# Reading a minibinder interface on a MaoC family dehydratase

A tryptophan, flanked by an arginine and a leucine, lies in a surface loop of our target, a MaoC family dehydratase from Actinomycetota. Against this site sits a three-helix minibinder of 63 residues. All structures and outcomes here come from computation, not experiment.

Target: MSDNNTGDNNTDTSGASHAASNGDLVRIGHGDYLYWEDLQPSTFGLGEYTFTEQEILEFAGRFDPQPFHVDPQAAEQIQFGGLIASGWHTGSVYMGLYARNFLNYTASLGSPGVENLRWLAPVRPGDVVRGTVEIVRSQPSGSNPKRGTVFFVSQLVNQDDVVVFRMEGRGMFGRRTPATN

Starting binder: GYIDFYGDPALMRQFIEERIAKSKEANAKGFTAFQHEEYIRKFEREFAERFGVDVDDLENLMY

This is the structural model for those sequences.
């Protein structure tokens, strides 16, 4: 794989950042690869995404065609006062940031699902969101010495510092060094 | 019982605006993502009590 155009390669340059003790984010550098042992309580920044009207209409037309997601004129007549993105669009954006900028740099082995998924604020054309994943707790597998579990809280936060999307979950990750019992 | 939250667009808008303000306040305080959710849940319970709405209608609001 060539890195001769490193500034332009989203995968090589957009890895997640890691929050310092005061909340400042620290980027996962190119070449880092994190195992379960490295995934301790902390917060990682996952990069940004900008919603456009075109993308909102395209996503919702396929996947959530409620009037306030697909018809800007109709959306102005109801409680939201204008077109808003589907909550499923915001969840998909989060997953893309999470996969590209964090999971792909880890020994990820998958996840059984999510809990407490919530859409806390409307997302509108022009909004910019940034993703984070907070590791709350990690634990080794009692039955498989080659892996462990990480419990996390995920967010998208907009340009006004408002959380628009959050969920909780767990993921399984391979260990760098198997447990000895 | 409960006021019909989804049948009151003005109350829905007020709730959304206040929850947005609470989210911004939590982040200005430096809350973690876990603490942010606790803060929002507390606000939702208080709003429900204040207006006589079912807290489940607030927590399950979809976009």
């Amino acid at each position: 794989m060539s890195d001769n155009n490193t500034g332009d390669n989203n995968t090589d340059t957009s890895g997640a950042s890691h929050a310092a003790s005061n909340g400042d984010l620290v980027r996962i550098g190119h070449g880092d690869y994190l195992y379960w042992e490295d995934l301790q309580p902390s917060t990682f920044g996952l990069g940004e995404y900008t919603f456009t009207e075109q993308e909102i209409l395209e996503f919702a037309g396929r996947f959530d065609p409620q009037p306030f997601h697909v018809d800007p004129q109709a959306a102005e007549q109801i409680q939201f006062g204008g077109l808003i993105a589907s909550g499923w669009h915001t969840g998909s954006v989060y997953m893309g940031l999470y996969a590209r900028n964090f999971l792909n740099y880890t020994a990820s082995l998958g996840s059984p699902g999510v809990e407490n998924l919530r859409w806390l604020a409307p997302v509108r054309p022009g909004d910019v969101v940034r993703g984070t994943v907070e590791i709350v707790r990690s634990q080794p597998s009692g039955s498989n010495p080659k892996r462990g579990t990480v419990f996390f809280v995920s967010q998208l936060v907009n340009q006004d510092d408002v959380v628009v999307f959050r969920m909780e979950g767990r993921g399984m990750f391979g260990r760098r060094t198997p447990a000895t019992n | 019982g409960y006021i019909d939250f989804y049948g009151d667009p003005a109350l829905m808008r007020q709730f959304i605006e206040e929850r947005i303000a609470k989210s911004k306040e939590a982040n200005a305080k430096g809350f973690t993502a876990f603490q942010h959710e606790e803060y929002i849940r507390k606000f939702e319970r208080e709003f429900a009590e204040r207006f006589g709405v079912d807290v489940d209608d607030l927590e399950n609001l979809m976009y």

Each mutant carries several swaps in the binder and is compared with the incumbent, the best design so far.

## Asn27Ser, Ala33Leu, Glu37Arg, Ile40Glu

What happens when charges move along helix 2?

Prediction: the swaps are expected to hurt badly. Arg37 trades salt bridges with target Arg118 and Arg166 for one with Glu168, while Glu40 pairs with Arg166. Ser27 keeps its hydrogen bond to target Asp161, but binder positions 33 and 34 lose their backbone bonds to target Glu134. The new charge pairs apparently cannot compensate.

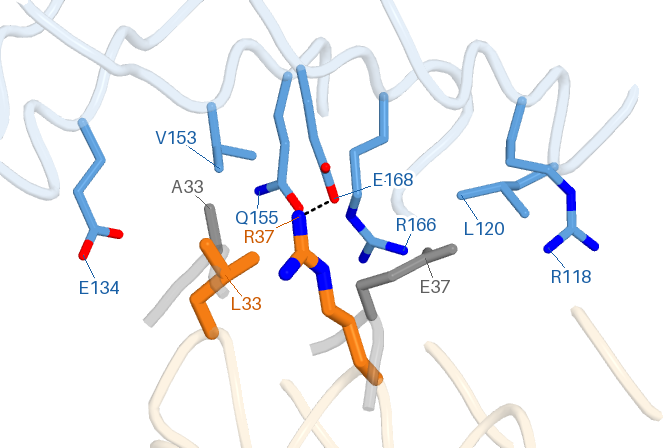
Ala33Leu and Glu37Arg near target Glu134, Arg166 and Glu168, with old side chains gray, new ones orange and target residues blue. Each close-up shows one of several predicted models, with close polar atoms joined by dashes; only those that persist from model to model count as bonds in the text.

## Lys24Ser, Glu44Asp

Do shorter side chains suit helices 1 and 2?

Prediction: binding is less likely, by the model. Position 24 exchanges packing on target Val162 for a hydrogen bond to Asp160's backbone, and Asp44 keeps the salt bridge with target Arg118. Binder Arg19 loses its bond to target Trp119, which may contribute.

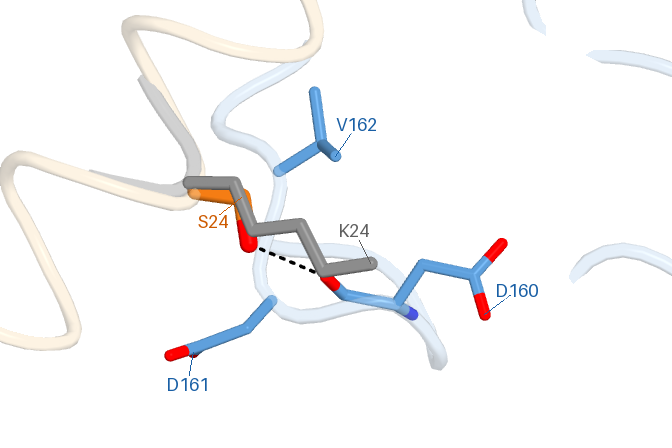
Lys24Ser with target Asp160, Asp161 and Val162.

## Arg19Lys, Ser23Glu, Glu37Asp, Glu59Leu

Can all three helices change at once?

Prediction: strongly deleterious. The model cannot place this mutant reliably. In the incumbent, Arg19 and Ser23 hydrogen-bond to the target backbone at Trp119, Leu120 and Val163, bonds that lysine and a longer glutamate may not reproduce.

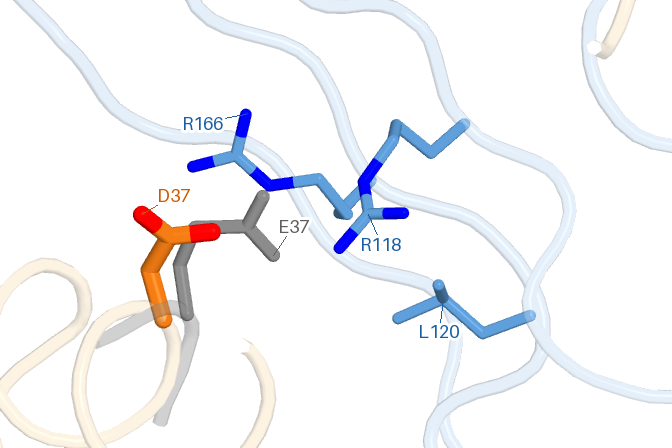
Glu37Asp, overlaid on the incumbent's pose, with target Arg118 and Arg166.

## Ile20Val, Thr32Ile, Ile40Trp, Arg41Glu

How do added bulk and a reversed charge fare on helix 2?

Prediction: this mutant is far less likely to bind, and its position is uncertain. Glu41 should ease repulsion from target Arg118, but Val20 offers less to pack against target Ala121 and Val162, and Trp40 may crowd the interface.

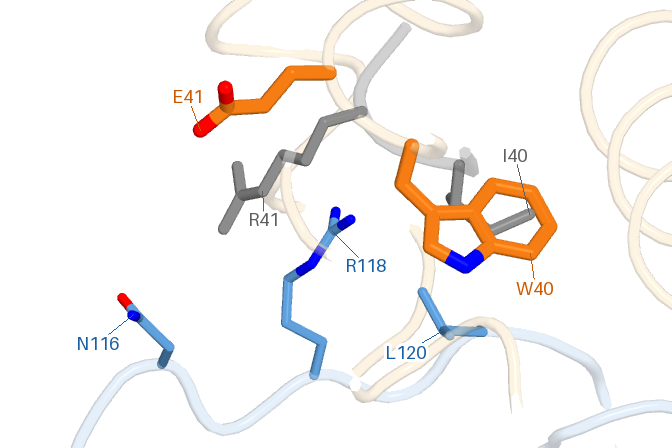
Arg41Glu and Ile40Trp, superimposed on the incumbent's pose, near target Arg118 and Leu120.

## Ile16Thr, Ala33Leu, Glu44Lys, Glu59Asn

What if the binder gives up some acidic residues?

Prediction: the set is expected to hurt greatly, leaving no dependable placement. Lys44 puts a positive charge where glutamate paired with target Arg118. On helix 1, polar Thr16 replaces an isoleucine that rested on target Phe80 and Pro122. Either could matter.

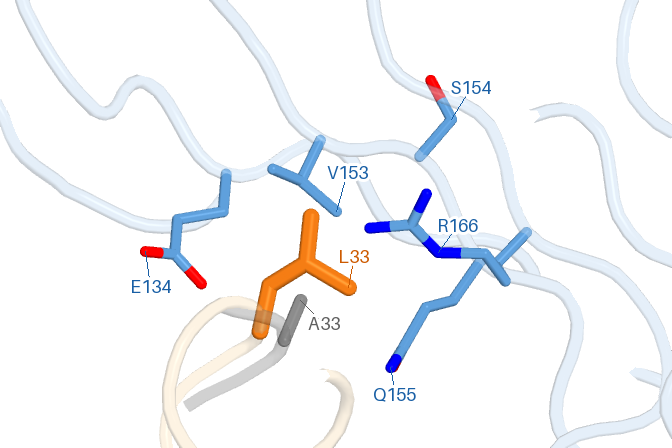
Ala33Leu, placed on the incumbent's pose, with target Glu134, Val153 and Gln155.

## Asn27Thr, Met62Gln

What comes of a polar swap in helix 1 and another in the tail?

Prediction: the pair is expected to help, and both swaps carry forward. Thr27 keeps the hydrogen bond to target Asp161's backbone and adds packing against that residue. Gln62 lies on target Trp119, as methionine did. The extra packing may help, although Ser27 also had it in a losing mutant.

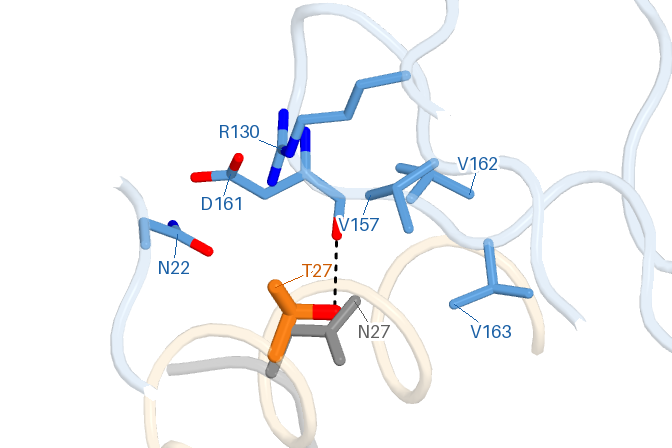
Asn27Thr with target Asp161, Val162 and Val163.

## Tyr2Leu, Ile20Met, Phe34Asn, Glu37Leu

Can helix 2 exchange an aromatic and an acid for an amide and a leucine?

Prediction: beneficial, so this mutant becomes the incumbent. Leu37 gives up salt bridges with target Arg118 and Arg166 but still packs on Arg166. Asn34 now hydrogen-bonds to that arginine, replacing a backbone bond to target Glu134. Met20 preserves packing on target Ala121 and Val162, and Leu2 makes no lasting contact.

Arginine has both a greasy stem and a polar tip, which may explain why leucine and asparagine suit it together.

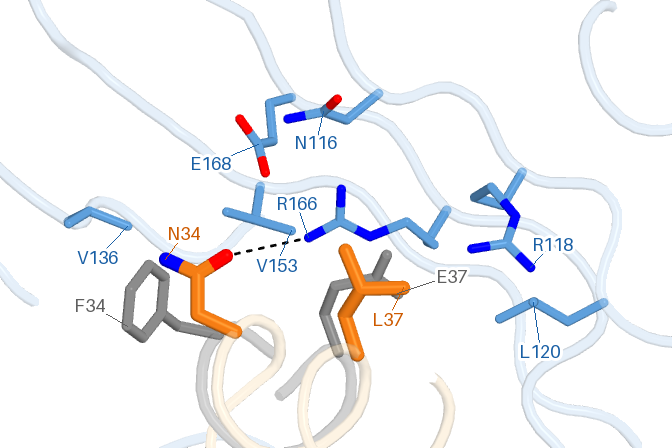
Glu37Leu and Phe34Asn with target Arg118 and Arg166.

## Ala28Glu, Phe31His, Glu59Asp, Tyr63Lys

Can lysine serve as the binder's terminal residue?

Prediction: these swaps are expected to hurt. Tyr63 nestled among target Phe80, Ile84 and the Trp119–Pro122 stretch, whereas Lys63 packs only on Trp119. Glu28 also brings negative charge close to target Asp161. These costs seem to outweigh Asp59's new salt bridge with target Arg118.

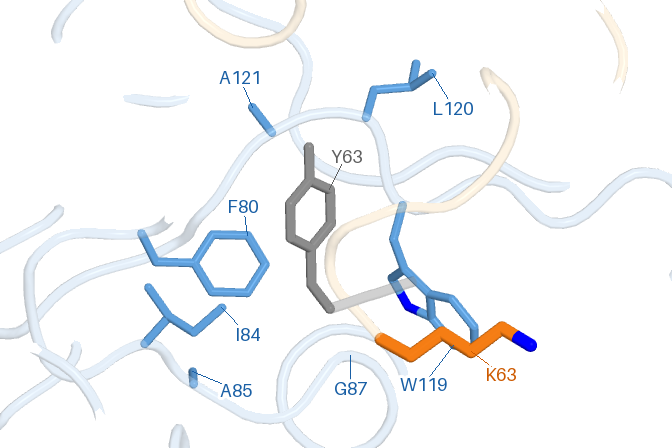
Tyr63Lys with target Phe80, Ile84 and Trp119.

## Gly30Phe, Phe31Tyr, Leu37Lys, Gln62Phe

Do the binder's loops welcome more aromatic character?

Prediction: binding becomes much less likely, and the model settles on no clear arrangement. Lys37 would bring positive charge toward target Arg166, and replacing flexible Gly30 could strain the turn before helix 2.

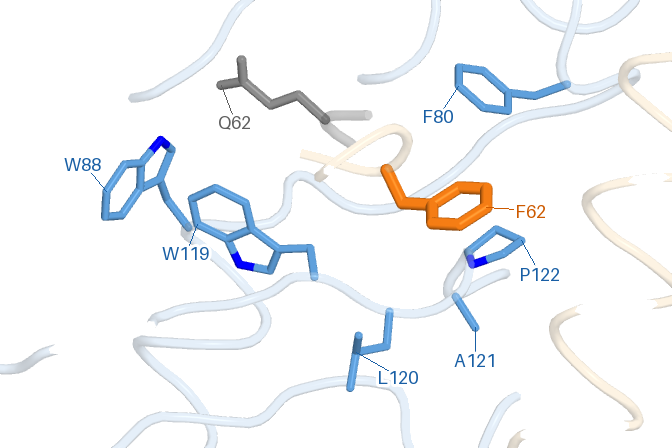
Gln62Phe with target Phe80 and Trp119.

## Met20Glu, Ala33Asp, Arg41Gln, Glu44Phe

What about acids at two nonpolar positions?

Prediction: the combination is highly deleterious, with no trustworthy complex. Glu20 would face hydrophobic target Ala121 and Val162, and Asp33 would approach acidic target Glu134. Phe44 cannot keep the salt bridge to target Arg118.

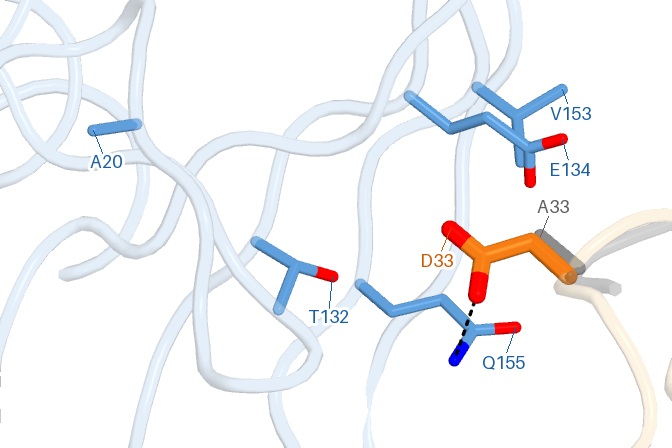
Ala33Asp with target Glu134, Val153 and Gln155.

## Ala33Glu, Tyr63Phe

How does an acid early in helix 2 fare alongside a tail lacking its hydroxyl?

Prediction: the mutant is less likely to bind. Phe63 retains the tyrosine's contacts. Glu33 gains a hydrogen bond to target Thr132 but sits beside target Glu134, so repulsion is the more plausible cause.

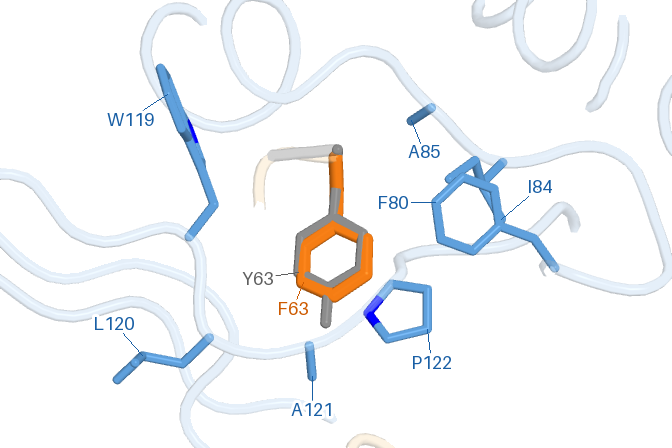
Tyr63Phe with target Phe80, Ile84, Trp119 and Pro122.

## Thr32Leu, Ala33Phe

Is there room for hydrophobic bulk where helix 2 begins?

Prediction: the pair is expected to hurt severely, and the binder's placement is unresolved. Thr32 only grazed target Glu134, but Ala33 sat against target Val153 and Gln155, where a ring may not fit.

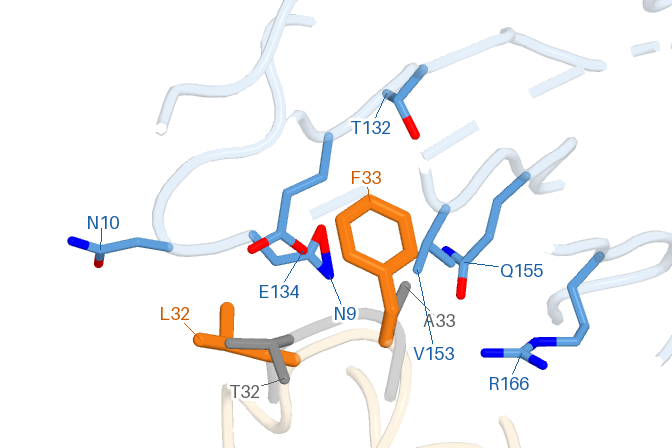
Ala33Phe and Thr32Leu near target Glu134, Val153 and Gln155.

## Thr32Val, Tyr63Met

Can two nonpolar replacements work in the loop and tail?

Prediction: markedly deleterious, without a credible bound structure. Flexible methionine may fill the space between target Phe80 and Trp119 less well than a flat ring, though Val32's loss of a hydroxyl could also contribute.

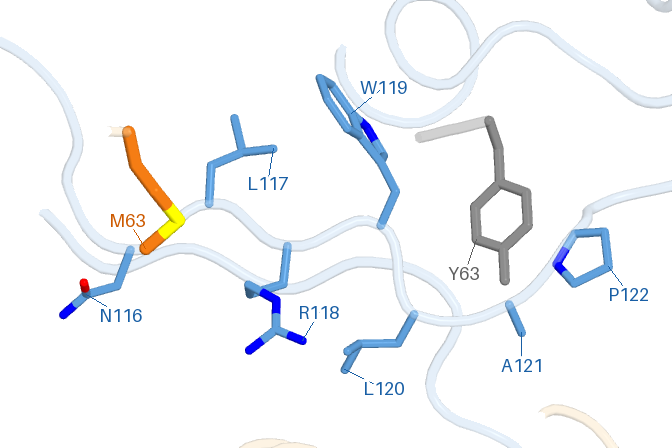
Tyr63Met, laid onto the incumbent's pose, with target Trp119, Leu120 and Pro122.

## Arg41Gln, Asp56Lys

What if helix 2 loses a positive charge and helix 3 gains one?

Prediction: binding is more likely, by the model, and both swaps join the incumbent. Arg41 stood near the like charge of target Arg118, which neutral Gln41 only brushes. Lys56 has no consistent target contact. Relief of repulsion is a reasonable inference, although Gln41 did not rescue the earlier mutant carrying Glu20, Asp33 and Phe44.

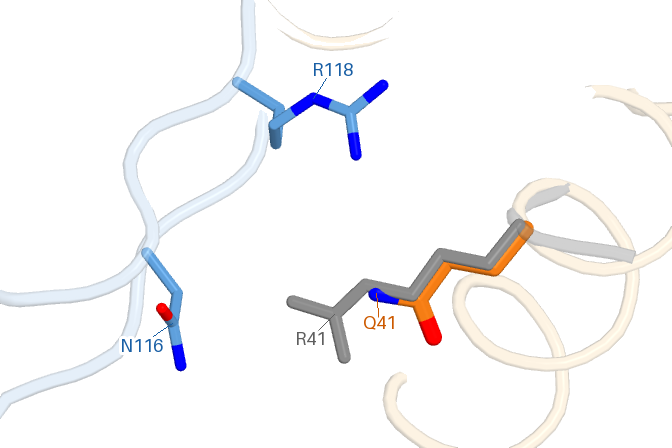
Arg41Gln with target Asn116 and Arg118.

## Thr32Ser, Ala33Ser, Gln62Pro, Tyr63Phe

How do paired serines and a stiffer tail compare?

Prediction: together they are expected to hurt. Ser33 adds a hydrogen bond to target Glu134 but stops packing on Gln155. Pro62 leaves target Trp119, and Phe63 loses target Leu120 and the backbone bond to Gly87. Since Phe63 kept those contacts earlier, proline may be distorting the tail.

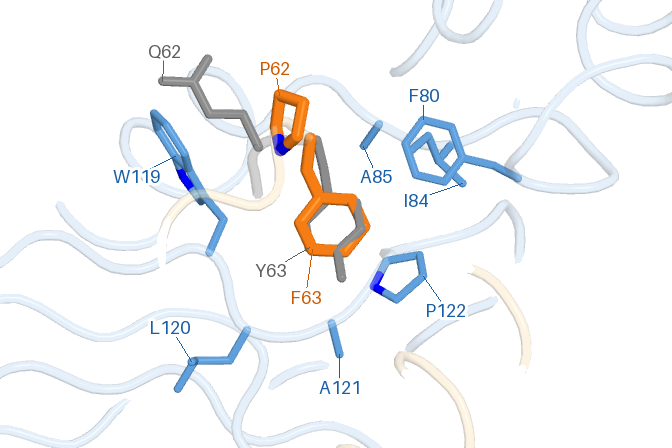
Tyr63Phe and Gln62Pro with target Phe80, Trp119 and Leu120.

## Arg19Asn, Ala33Val, Leu37Phe, Leu61Ala

Can helix 2 grow bulkier while helix 1 takes a shorter side chain?

Prediction: this mutant is much less likely to bind. Asn19 still bonds to target Leu120's backbone but no longer to Trp119. Val33 loses the backbone bond to target Glu134, and binder Asn34 releases target Arg166. Phe37's added packing on target Arg118 seems poor compensation.

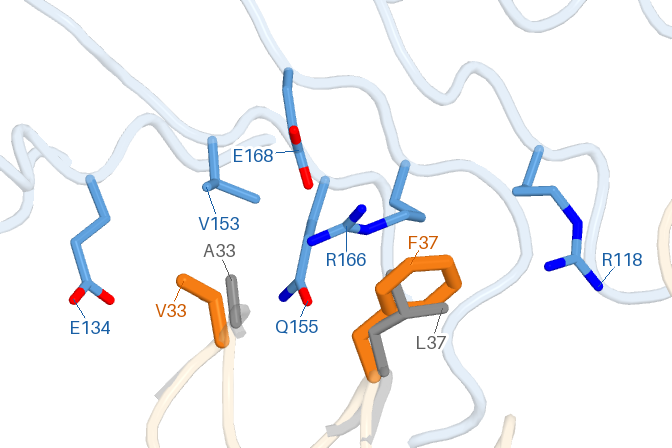
Ala33Val and Leu37Phe with target Arg118, Glu134 and Arg166.

## Ser23Lys, Thr32Tyr, Glu44Gln, Glu59Gln

What follows when two acids become amides and two small residues grow?

Prediction: a large deleterious effect, with the binding geometry in doubt. Gln44 cannot form the salt bridge with target Arg118, and lysine may be too long for the spot where Ser23 met target Val162 and Val163.

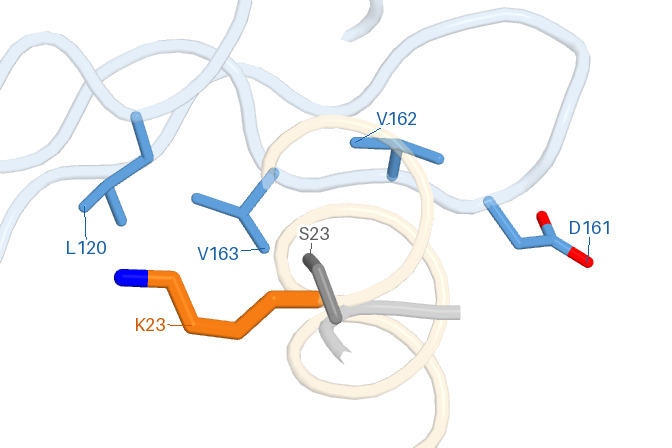
Ser23Lys, overlaid on the incumbent's pose, with target Val162 and Val163.

## What this target wants from a binder

The best design is the mutant that added Arg41Gln and Asp56Lys, and it also carries Tyr2Leu, Ile20Met, Asn27Thr, Phe34Asn, Glu37Leu and Met62Gln. It is predicted to be far more likely to bind than the starting design, with a confidently modelled interface.

Final binder: GLIDFYGDPALMRQFIEERMAKSKEATAKGFTANQHLEYIQKFEREFAERFGVDVKDLENLQY

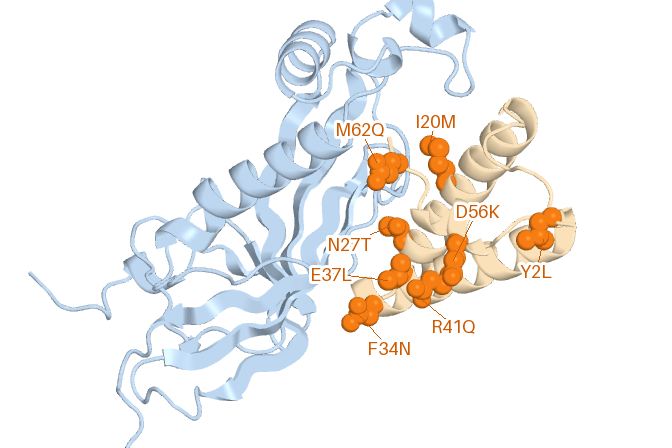
The final complex, with the target pale blue, the binder pale orange and side chains that differ from the start as orange spheres.

Because swaps always came in groups, preferences at single positions remain inferences. The predictions favor an aromatic ring at binder position 63, among target Phe80, Ile84 and Trp119–Pro122, with Gln62 resting on Trp119. On helix 1, they favor hydrophobic side chains at 16, against target Phe80 and Pro122, and at 20, against Ala121 and Val162. Binder Arg19, Ser23 and Thr27 supply hydrogen bonds to the target's backbone.

On helix 2, the predictions favor alanine at 33, where every replacement belonged to a losing mutant. Binder Asn34 and Leu37 suit target Arg166, while neutral Gln41 and acidic Glu44 suit target Arg118.

The predictions argue against bulk or negative charge at binder position 33, long charged side chains at 23, positive charge at 37 or 44, and a tail that is stiffened by proline or stripped of its ring. New salt bridges appeared in losing mutants, so the model seems to reward preserved packing and backbone hydrogen bonds more than extra charge pairs.